# Antibody Fv variants against Mu-like prophage FluMu protein gp41

The target is protein gp41 of the Mu-like prophage FluMu, and the binder is an antibody Fv with one heavy and one light variable domain.

Target sequence: MIQTEFEFTLPKGYLDSEGNLHRQGVMRLSRAIDEIAPLRDPRVKSNPAYATVIILSRVITRLGALEQVTPLAIENLFAVDLNYLQTFYRQINELENQGNPDSETLSPPALPGPSY

Starting Fv: VH: EVQLVESGGGLVQPGGSLRLSCAASRFQFSFSSMNWVRQAPGKGLEWVGEIKGKKDSYTTHYAESVKGRFTISRDDSKNSLYLQMNSLKTEDTAVYYCAREVEVDNYKGETIKFFDPWGQGTTVTVSS VL: DIVMTQTPLSLSVTPGQPASISCKSSQSFLDKKDNARFNWVLQKPGQSPQRLIKEVSKRSSGVPDRFSGSGSGTDFTLKISRVEAEDVGVYYCMQLLSLPTFGQGTKLEIK

Co-folded model of the target and the binder:
Amino acid sequence: MIQTEFEFTLPKGYLDSEGNLHRQGVMRLSRAIDEIAPLRDPRVKSNPAYATVIILSRVITRLGALEQVTPLAIENLFAVDLNYLQTFYRQINELENQGNPDSETLSPPALPGPSY
Amino acid sequence: EVQLVESGGGLVQPGGSLRLSCAASRFQFSFSSMNWVRQAPGKGLEWVGEIKGKKDSYTTHYAESVKGRFTISRDDSKNSLYLQMNSLKTEDTAVYYCAREVEVDNYKGETIKFFDPWGQGTTVTVSS
Amino acid sequence: DIVMTQTPLSLSVTPGQPASISCKSSQSFLDKKDNARFNWVLQKPGQSPQRLIKEVSKRSSGVPDRFSGSGSGTDFTLKISRVEAEDVGVYYCMQLLSLPTFGQGTKLEIK
């Protein structure tokens, strides 16, 4: 019942060698491993901003008719599309918190005991 | 890269049933519309039917010649497309292809549609 | 259903000579949006079909520039400027305006 996948449409689209624009895609909710695993990549070590590229390549499950969404594909996006995806990423992970109060750190669970 | 492989063809008697499978690799199967196309010996291509992706609630459509006898289904967790063929007739003898329907845009924002890839085909023979 | 009618159904060409295949649609392609749903497909001997041209005139990757597509409305044409032995096969026009339909096919042979 919880929505974990969200559709998006890129402002410009990923341009392939045949002149096709791959604009429609799907992003899933991020998990802790998606933000941790990129830190192992040597490219992140030399440039911490590269973590965004790897995170997006992990959480974008479809982009048009691409065989797979690789870090290289994310590198080759138009800048406006990359900025869009970063904003979209933040929005859906906030929507998860807004749509599922149990994931909020400020909403304590029903507590069994008298003291903490 | 992207590949489609059909299987399940064979010889069957008129009135019989057969189930074809199409295995997809190297693409996100759940959002693609998938199609079955057949080719009788020495004849042209004939569209059999389609099944839409998850976005369009897996809606199916069929050619009139197979309506009520054939059922298209899919299992996105297995990247597989199926064609259940019942009440088979000799006229159903053909090579059966699966094909992915690609839906992307051009520079003008117009939706482009084409089939890519096509599978290699599986042969169904309906005879006594 | 939209009927796609090809002429000729069979074509025998001396190598190096041009070839032309016509496809007529029972429903008019009214604008560029509709034209984006028109395709040419090639089936070489013993092979499965493969895409040749999309959007009336846009060649797929690897398709030689001796192939050209044109047309509008109800009339579409595929031309091969110089036919080569590797061009043998059956050519189909195809529409995706509605439920897909194919032309009858044009078999191209070398004389």

The site spans target strand residues E7, L15, G19 to H22, Q24, V26, T61 and R62, and loop residues S17, E18, R23, G64, A65 and E67. Numbering is sequential along each chain and follows no antibody scheme. Every structure and binding outcome here comes from prediction, not measurement.

In the starting Fv, CDR-H3 lies along target N20 to R23 and reaches target L15, while CDR-H1 meets target V26, T61, R62 and E67. The light chain makes polar contacts with target E18 and N20. Each mutant is built on the best design so far, the incumbent, and compared with it.

## 1. Heavy S32F + heavy Y107P

This mutant ranks higher than the start and becomes the incumbent. Heavy S32 has no stable target contact, whereas phenylalanine reaches target A65, whose methyl group suits a nonpolar ring. At heavy 107, proline gives up tyrosine's packing on target L15 and only grazes L15, G19 and L21. A close approach of like charges, heavy E1 and target E67, also disappears. The new A65 contact is a plausible source of the gain, but neither swap is tested alone.

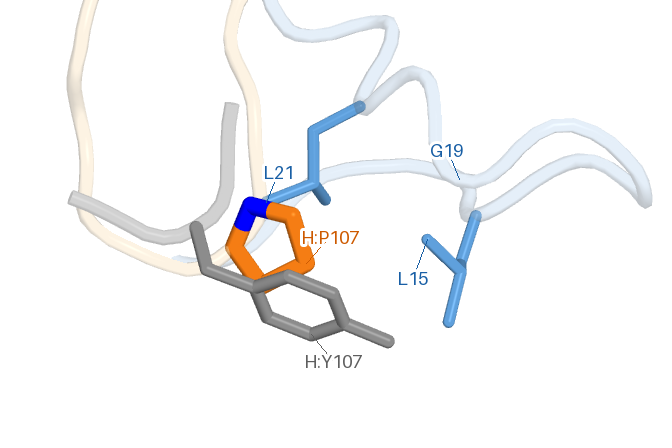
Heavy Y107P beside target L15, G19 and L21, with the old side chain gray, the new one orange and target residues blue. Each close-up shows one of several predicted models, with close polar atoms joined by dashes; some don't hold up in repeat predictions, and the text doesn't count them.

## 2. Heavy V104Y + light S60K

Predicted binding is sharply reduced. In the incumbent, heavy V104 rests against target N20 and H22, and light S60 in CDR-L2 skims target E18. The mutant cannot be placed reliably on the target. Tyrosine may be too large for the space valine occupies, although the lysine could also be responsible.

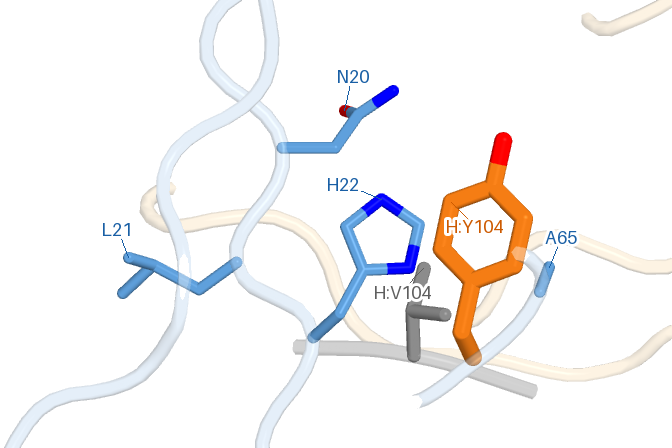
Heavy V104Y with target N20, L21, H22 and A65.

## 3. Heavy F31I + light S60Y

The pair ranks lower than the incumbent. Heavy F31 in CDR-H1 lies across target V26 and R62, but isoleucine keeps only R62. Light Y60 stays as marginal to target E18 as the serine, and heavy D105 adds packing on target L21. The lost V26 contact suggests that a flat ring spans this surface better than a shorter, branched side chain.

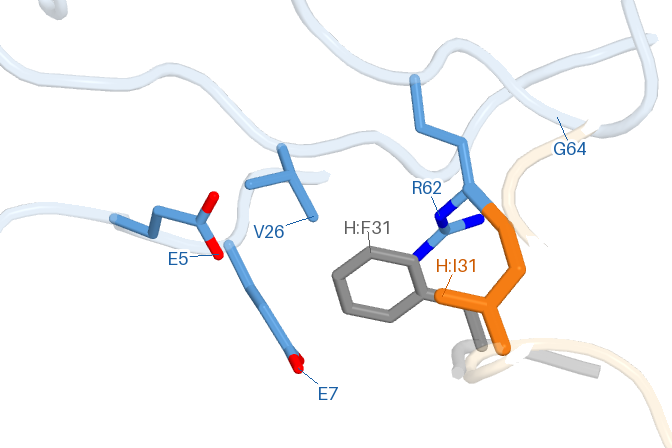
Heavy F31I with target E5, E7, V26, R62 and G64.

## 4. Heavy N106L + light S60K

Predicted affinity decreases steeply. Both original residues are peripheral, with heavy N106 brushing target G19 and L21 and light S60 brushing target E18. The mutant has no dependable bound model, and such slight contacts do not explain the loss. Light S60K is shared with mutant 2, which casts suspicion on it despite the nearby acidic E18.

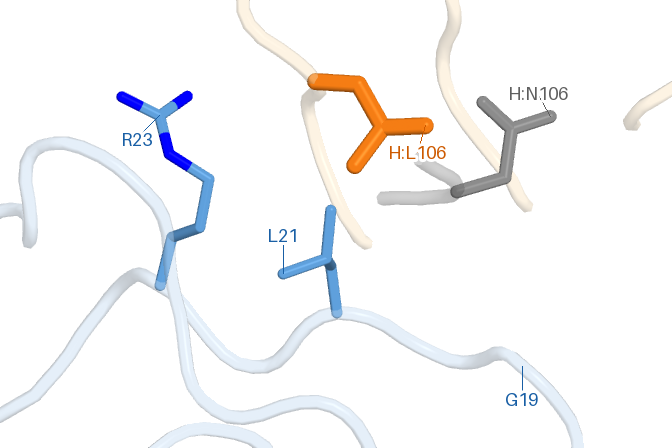
Heavy N106L laid onto the incumbent's pose, with target G19, L21 and R23.

## 5. Heavy R26D + heavy K55T

Predicted binding is essentially unchanged, and the incumbent stays. Heavy 26 makes only glancing contact with target E67, whether as arginine or aspartate. At heavy 55 in CDR-H2, a faint contact with target Q24 gives way to one with target E7. Neither positive charge appears essential in this background.

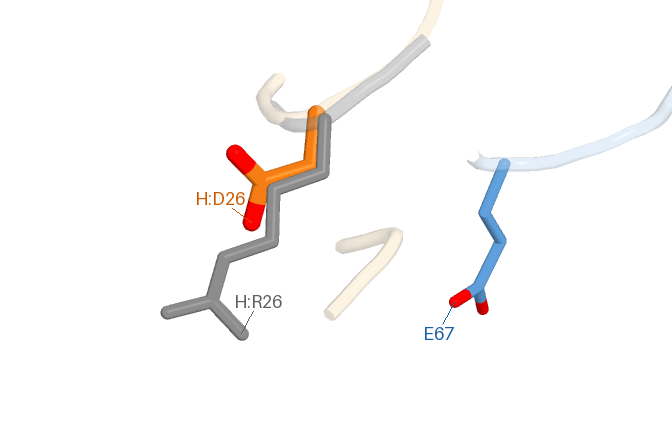
Heavy R26D with target E67.

## 6. Heavy F31L + heavy K55E

These swaps are predicted to diminish binding greatly. They remove the heavy F31 ring from target V26 and R62 and reverse a charge near target Q24, and no reliable pose results. Leucine may cover the patch poorly, or glutamate may be repelled by nearby target E7, but both explanations are inferences.

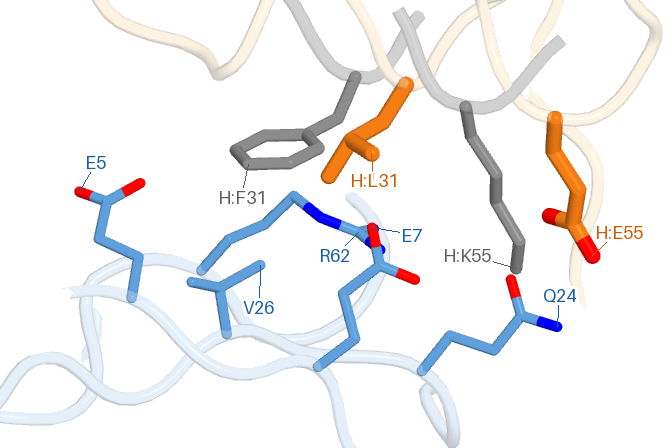
Heavy F31L + heavy K55E with target E5, E7, Q24, V26 and R62.

## 7. Heavy F32N + heavy N106F

The mutant ranks far lower. A polar amide replaces the heavy F32 ring that covers target A65, and a bulky ring replaces heavy N106 beside target G19 and L21. The new contacts are too uncertain to read. Lost nonpolar packing at heavy 32 would agree with mutant 1, but a disturbed CDR-H3 is also possible.

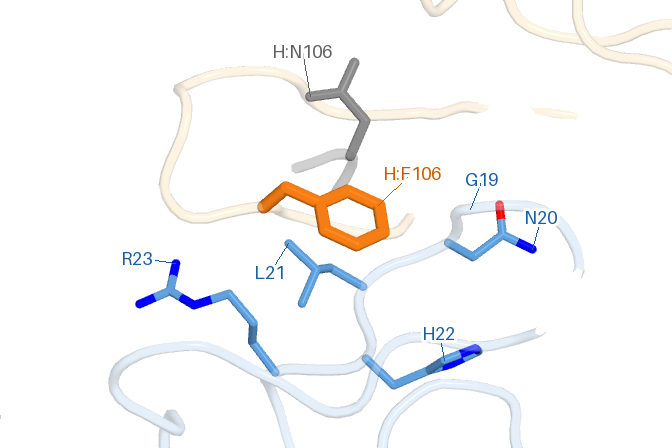
Heavy N106F laid onto the incumbent's pose, with target G19 to R23.

## 8. Heavy N106R + heavy P107L

Predicted affinity decreases by a wide margin. Heavy N106 and P107 only skirt the target around L15, G19 and L21, yet the mutant has no trustworthy pose. Asparagine often favors turns and proline restricts the backbone, so the pair may help shape this version of the loop. All three mutants that replace heavy N106 lose a defined pose, though each carries a second swap.

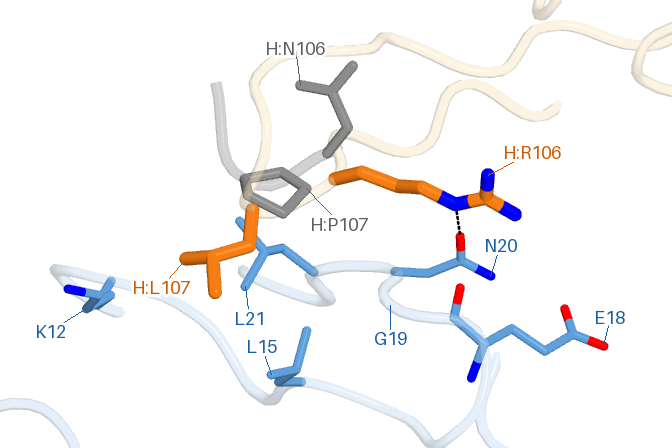
Heavy N106R + heavy P107L with target K12, L15 and E18 to L21.

## 9. Heavy R100M + heavy P107H

Predicted binding is much reduced. Methionine loses the slight contact of heavy R100 with target A65. Histidine still grazes target G19 and L21 but no longer L15, while the heavy V2 backbone gains a hydrogen bond to target E67. These small changes do not account for so large a drop. Heavy R100, at the base of CDR-H3, may have a structural role.

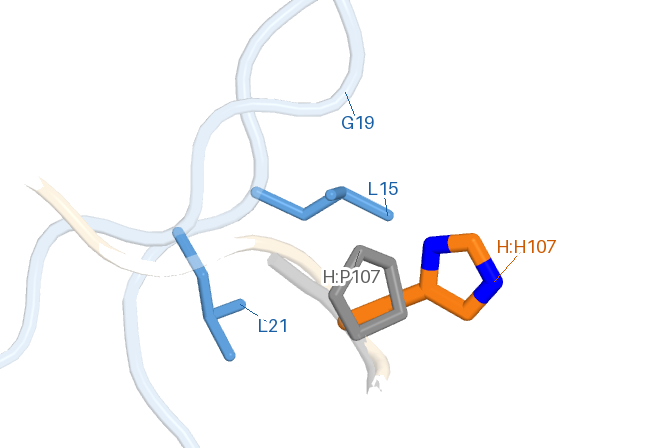
Heavy P107H with target L15, G19 and L21.

## 10. Heavy F31D + heavy V104W

This combination ranks much lower than the incumbent, and its placement is uncertain. Aspartate could in principle pair with target R62, but it offers little of the nonpolar surface that heavy F31 lays on target V26. Tryptophan, like tyrosine in mutant 2, may crowd target N20 and H22. Either swap could explain the outcome.

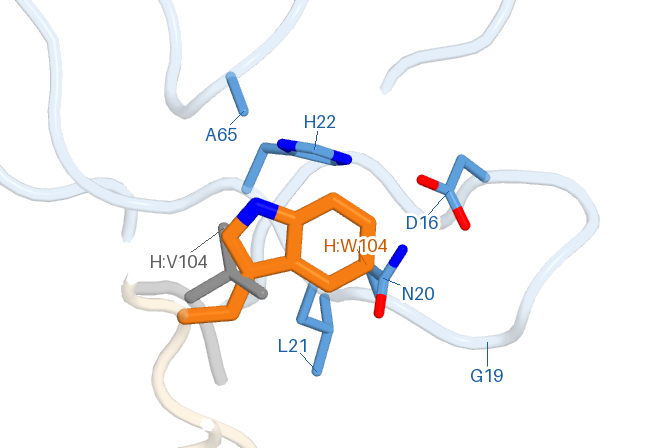
Heavy V104W laid onto the incumbent's pose, with target D16, G19 to H22 and A65.

## 11. Heavy D105E + light S60T

Predicted affinity holds about level, and neither swap is kept. Glutamate preserves both interactions of heavy D105: a main-chain hydrogen bond with the backbone of target L21 and a salt bridge with target R23. Light T60 remains at the fringe of target E18, and heavy E1 again approaches the like-charged target E67. Either acidic side chain appears able to reach R23.

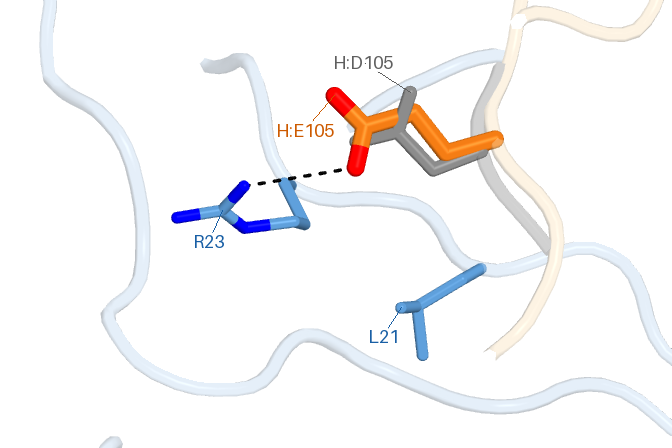
Heavy D105E with target L21 and R23.

## 12. Heavy V104I + heavy I112F

Together, the swaps are predicted to diminish binding severely. Heavy I104 retains target N20 and H22 and adds L21, while heavy F112 turns a slight contact with target N20 into packing. Heavy P107 also settles on target L15, and light K54 forms a salt bridge with target E18. These contacts do not explain the loss, and they show that a design can touch more of the target and still rank lower.

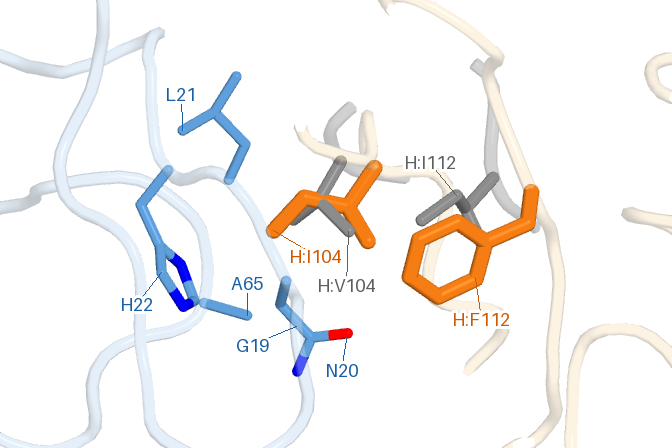
Heavy V104I + heavy I112F with target G19 to H22 and A65.

## 13. Heavy P107F + light S60A

Predicted binding is improved, and both swaps pass into the new incumbent. Where proline only skims the surface, heavy F107 packs against target K12, L15 and L21. The leucines and the aliphatic stem of the lysine make a suitable bed for a ring. Light A60 remains marginal to target E18, and heavy K55 gains a salt bridge with target E7. The fuller packing may drive the gain, though its effect cannot be separated from that of the alanine.

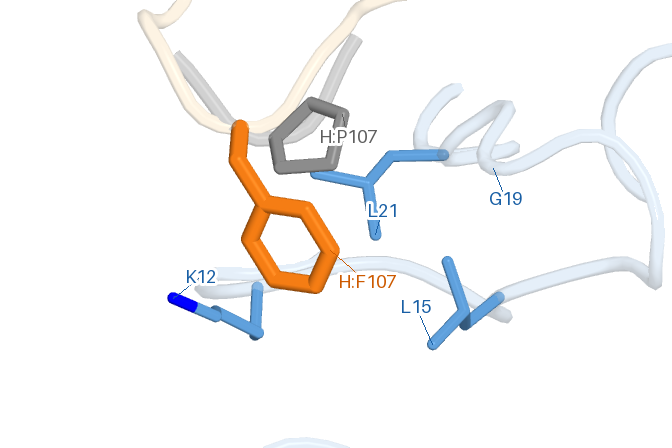
Heavy P107F with target K12, L15, G19 and L21.

## 14. Heavy F31I + heavy F107T

Against the new incumbent, this mutant ranks far lower. Heavy I31 loses target V26 and R62 and merely brushes G64. Heavy T107 keeps target L15 but loses K12 and L21. Elsewhere, heavy V104 leaves target H22 and heavy E1 nears target E67, although light K54 gains packing on target E18. Thinner packing in both CDR-H1 and CDR-H3 is the likely cause.

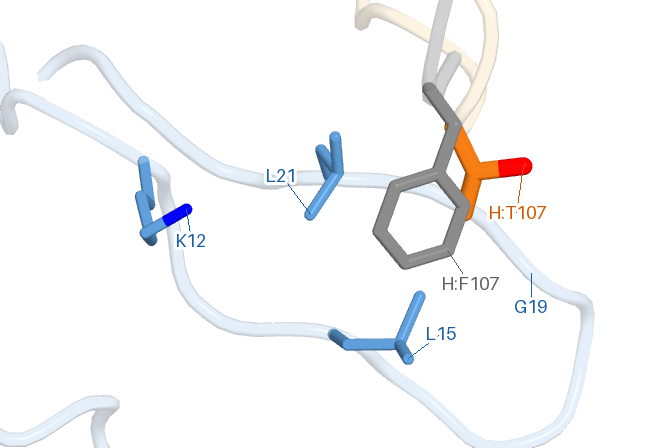
Heavy F107T with target K12, L15, G19 and L21.

## 15. Heavy F32Y + heavy D105S

A large decrease in predicted affinity follows. Heavy Y32 stays on target A65 and adds a hydrogen bond to the backbone of target G64. Heavy S105 retains the main-chain bond with target L21 but, being short and neutral, loses both the salt bridge and the packing with target R23. Since glutamate is tolerated in mutant 11, the missing charge is the likelier cause, although a cost from the tyrosine is not excluded.

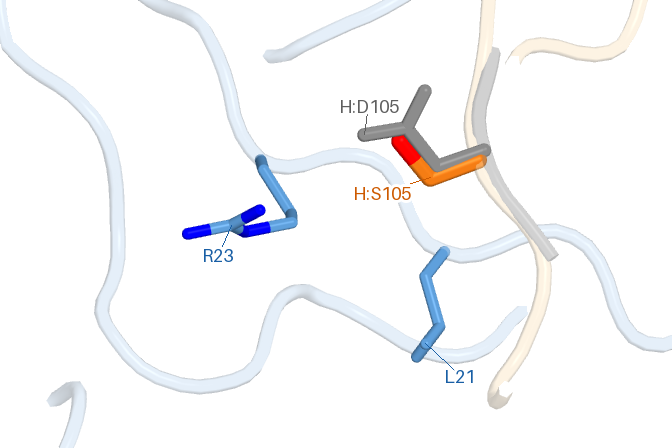
Heavy D105S with target L21 and R23.

## 16. Heavy R26D + heavy F31Y

The mutant ranks about level with the incumbent and is not adopted. In this background heavy R26 forms a salt bridge with target E67, which aspartate turns into a meeting of like charges while keeping the packing. Heavy Y31 still covers target V26 and R62, and adds a hydrogen bond to target E5. Heavy K54 also gains a salt bridge with E5, heavy K55 rests on target E7, and heavy Q28 hydrogen-bonds to the target E67 backbone. These gains may offset the repulsion.

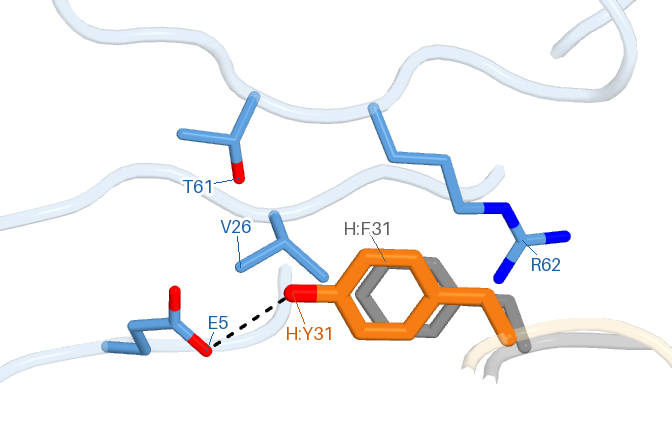
Heavy F31Y with target E5, V26, T61 and R62.

## 17. Heavy V104L + heavy F107K

The pair is predicted to boost binding, and both swaps are kept. Heavy L104 holds target N20 and H22 and extends to G64 and A65, bridging the strand and the neighboring loop. Leucine branches farther from the backbone than valine or isoleucine, which may give it reach without aromatic bulk. Heavy K107 loses target K12 and L21 but retains L15, presumably through its aliphatic stem. Heavy I112 now packs against target N20, and light K54 against target E18. The contacts point toward the leucine, but the gain belongs to the pair.

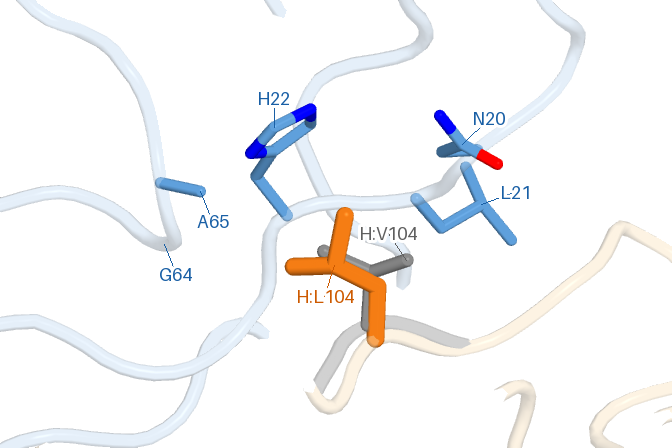
Heavy V104L with target N20, L21, H22, G64 and A65.

## The final design and the target's preferences

Mutant 17 is the best design overall and ranks far higher than the start, with a confidently predicted interface. It differs from the start by heavy S32F + heavy V104L + heavy Y107K + light S60A.

Final Fv: VH: EVQLVESGGGLVQPGGSLRLSCAASRFQFSFFSMNWVRQAPGKGLEWVGEIKGKKDSYTTHYAESVKGRFTISRDDSKNSLYLQMNSLKTEDTAVYYCAREVELDNKKGETIKFFDPWGQGTTVTVSS VL: DIVMTQTPLSLSVTPGQPASISCKSSQSFLDKKDNARFNWVLQKPGQSPQRLIKEVSKRASGVPDRFSGSGSGTDFTLKISRVEAEDVGVYYCMQLLSLPTFGQGTKLEIK

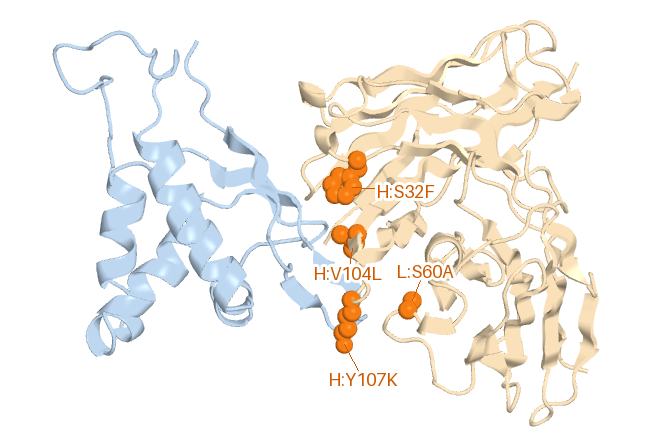
The final complex, with the target pale blue, the binder pale orange and side chains that differ from the start as orange spheres.

Because all swaps come in pairs, preferences at single positions are inferred. In CDR-H1, the predictions favor an aromatic ring at heavy 31 across target V26 and R62, and phenylalanine at heavy 32 on target A65. In CDR-H3, they favor leucine at heavy 104, between target N20, H22, G64 and A65, and an acidic residue at heavy 105 to pair with target R23. Heavy 107 is less clear-cut, since proline, phenylalanine and lysine each appear in a higher-ranking mutant, while leucine, histidine and threonine appear in much lower ones. Light R51, K54 and S61 surround target E18 with polar contacts, though none of them is varied.

Heavy 26 tolerates a charge reversal, and light 60 is best kept small. The predictions favor retaining heavy N106 and, on thinner evidence, heavy R100. They disfavor the tested designs with a nonaromatic residue at heavy 31, an aromatic ring or isoleucine at heavy 104, a neutral residue at heavy 105, or lysine at light 60.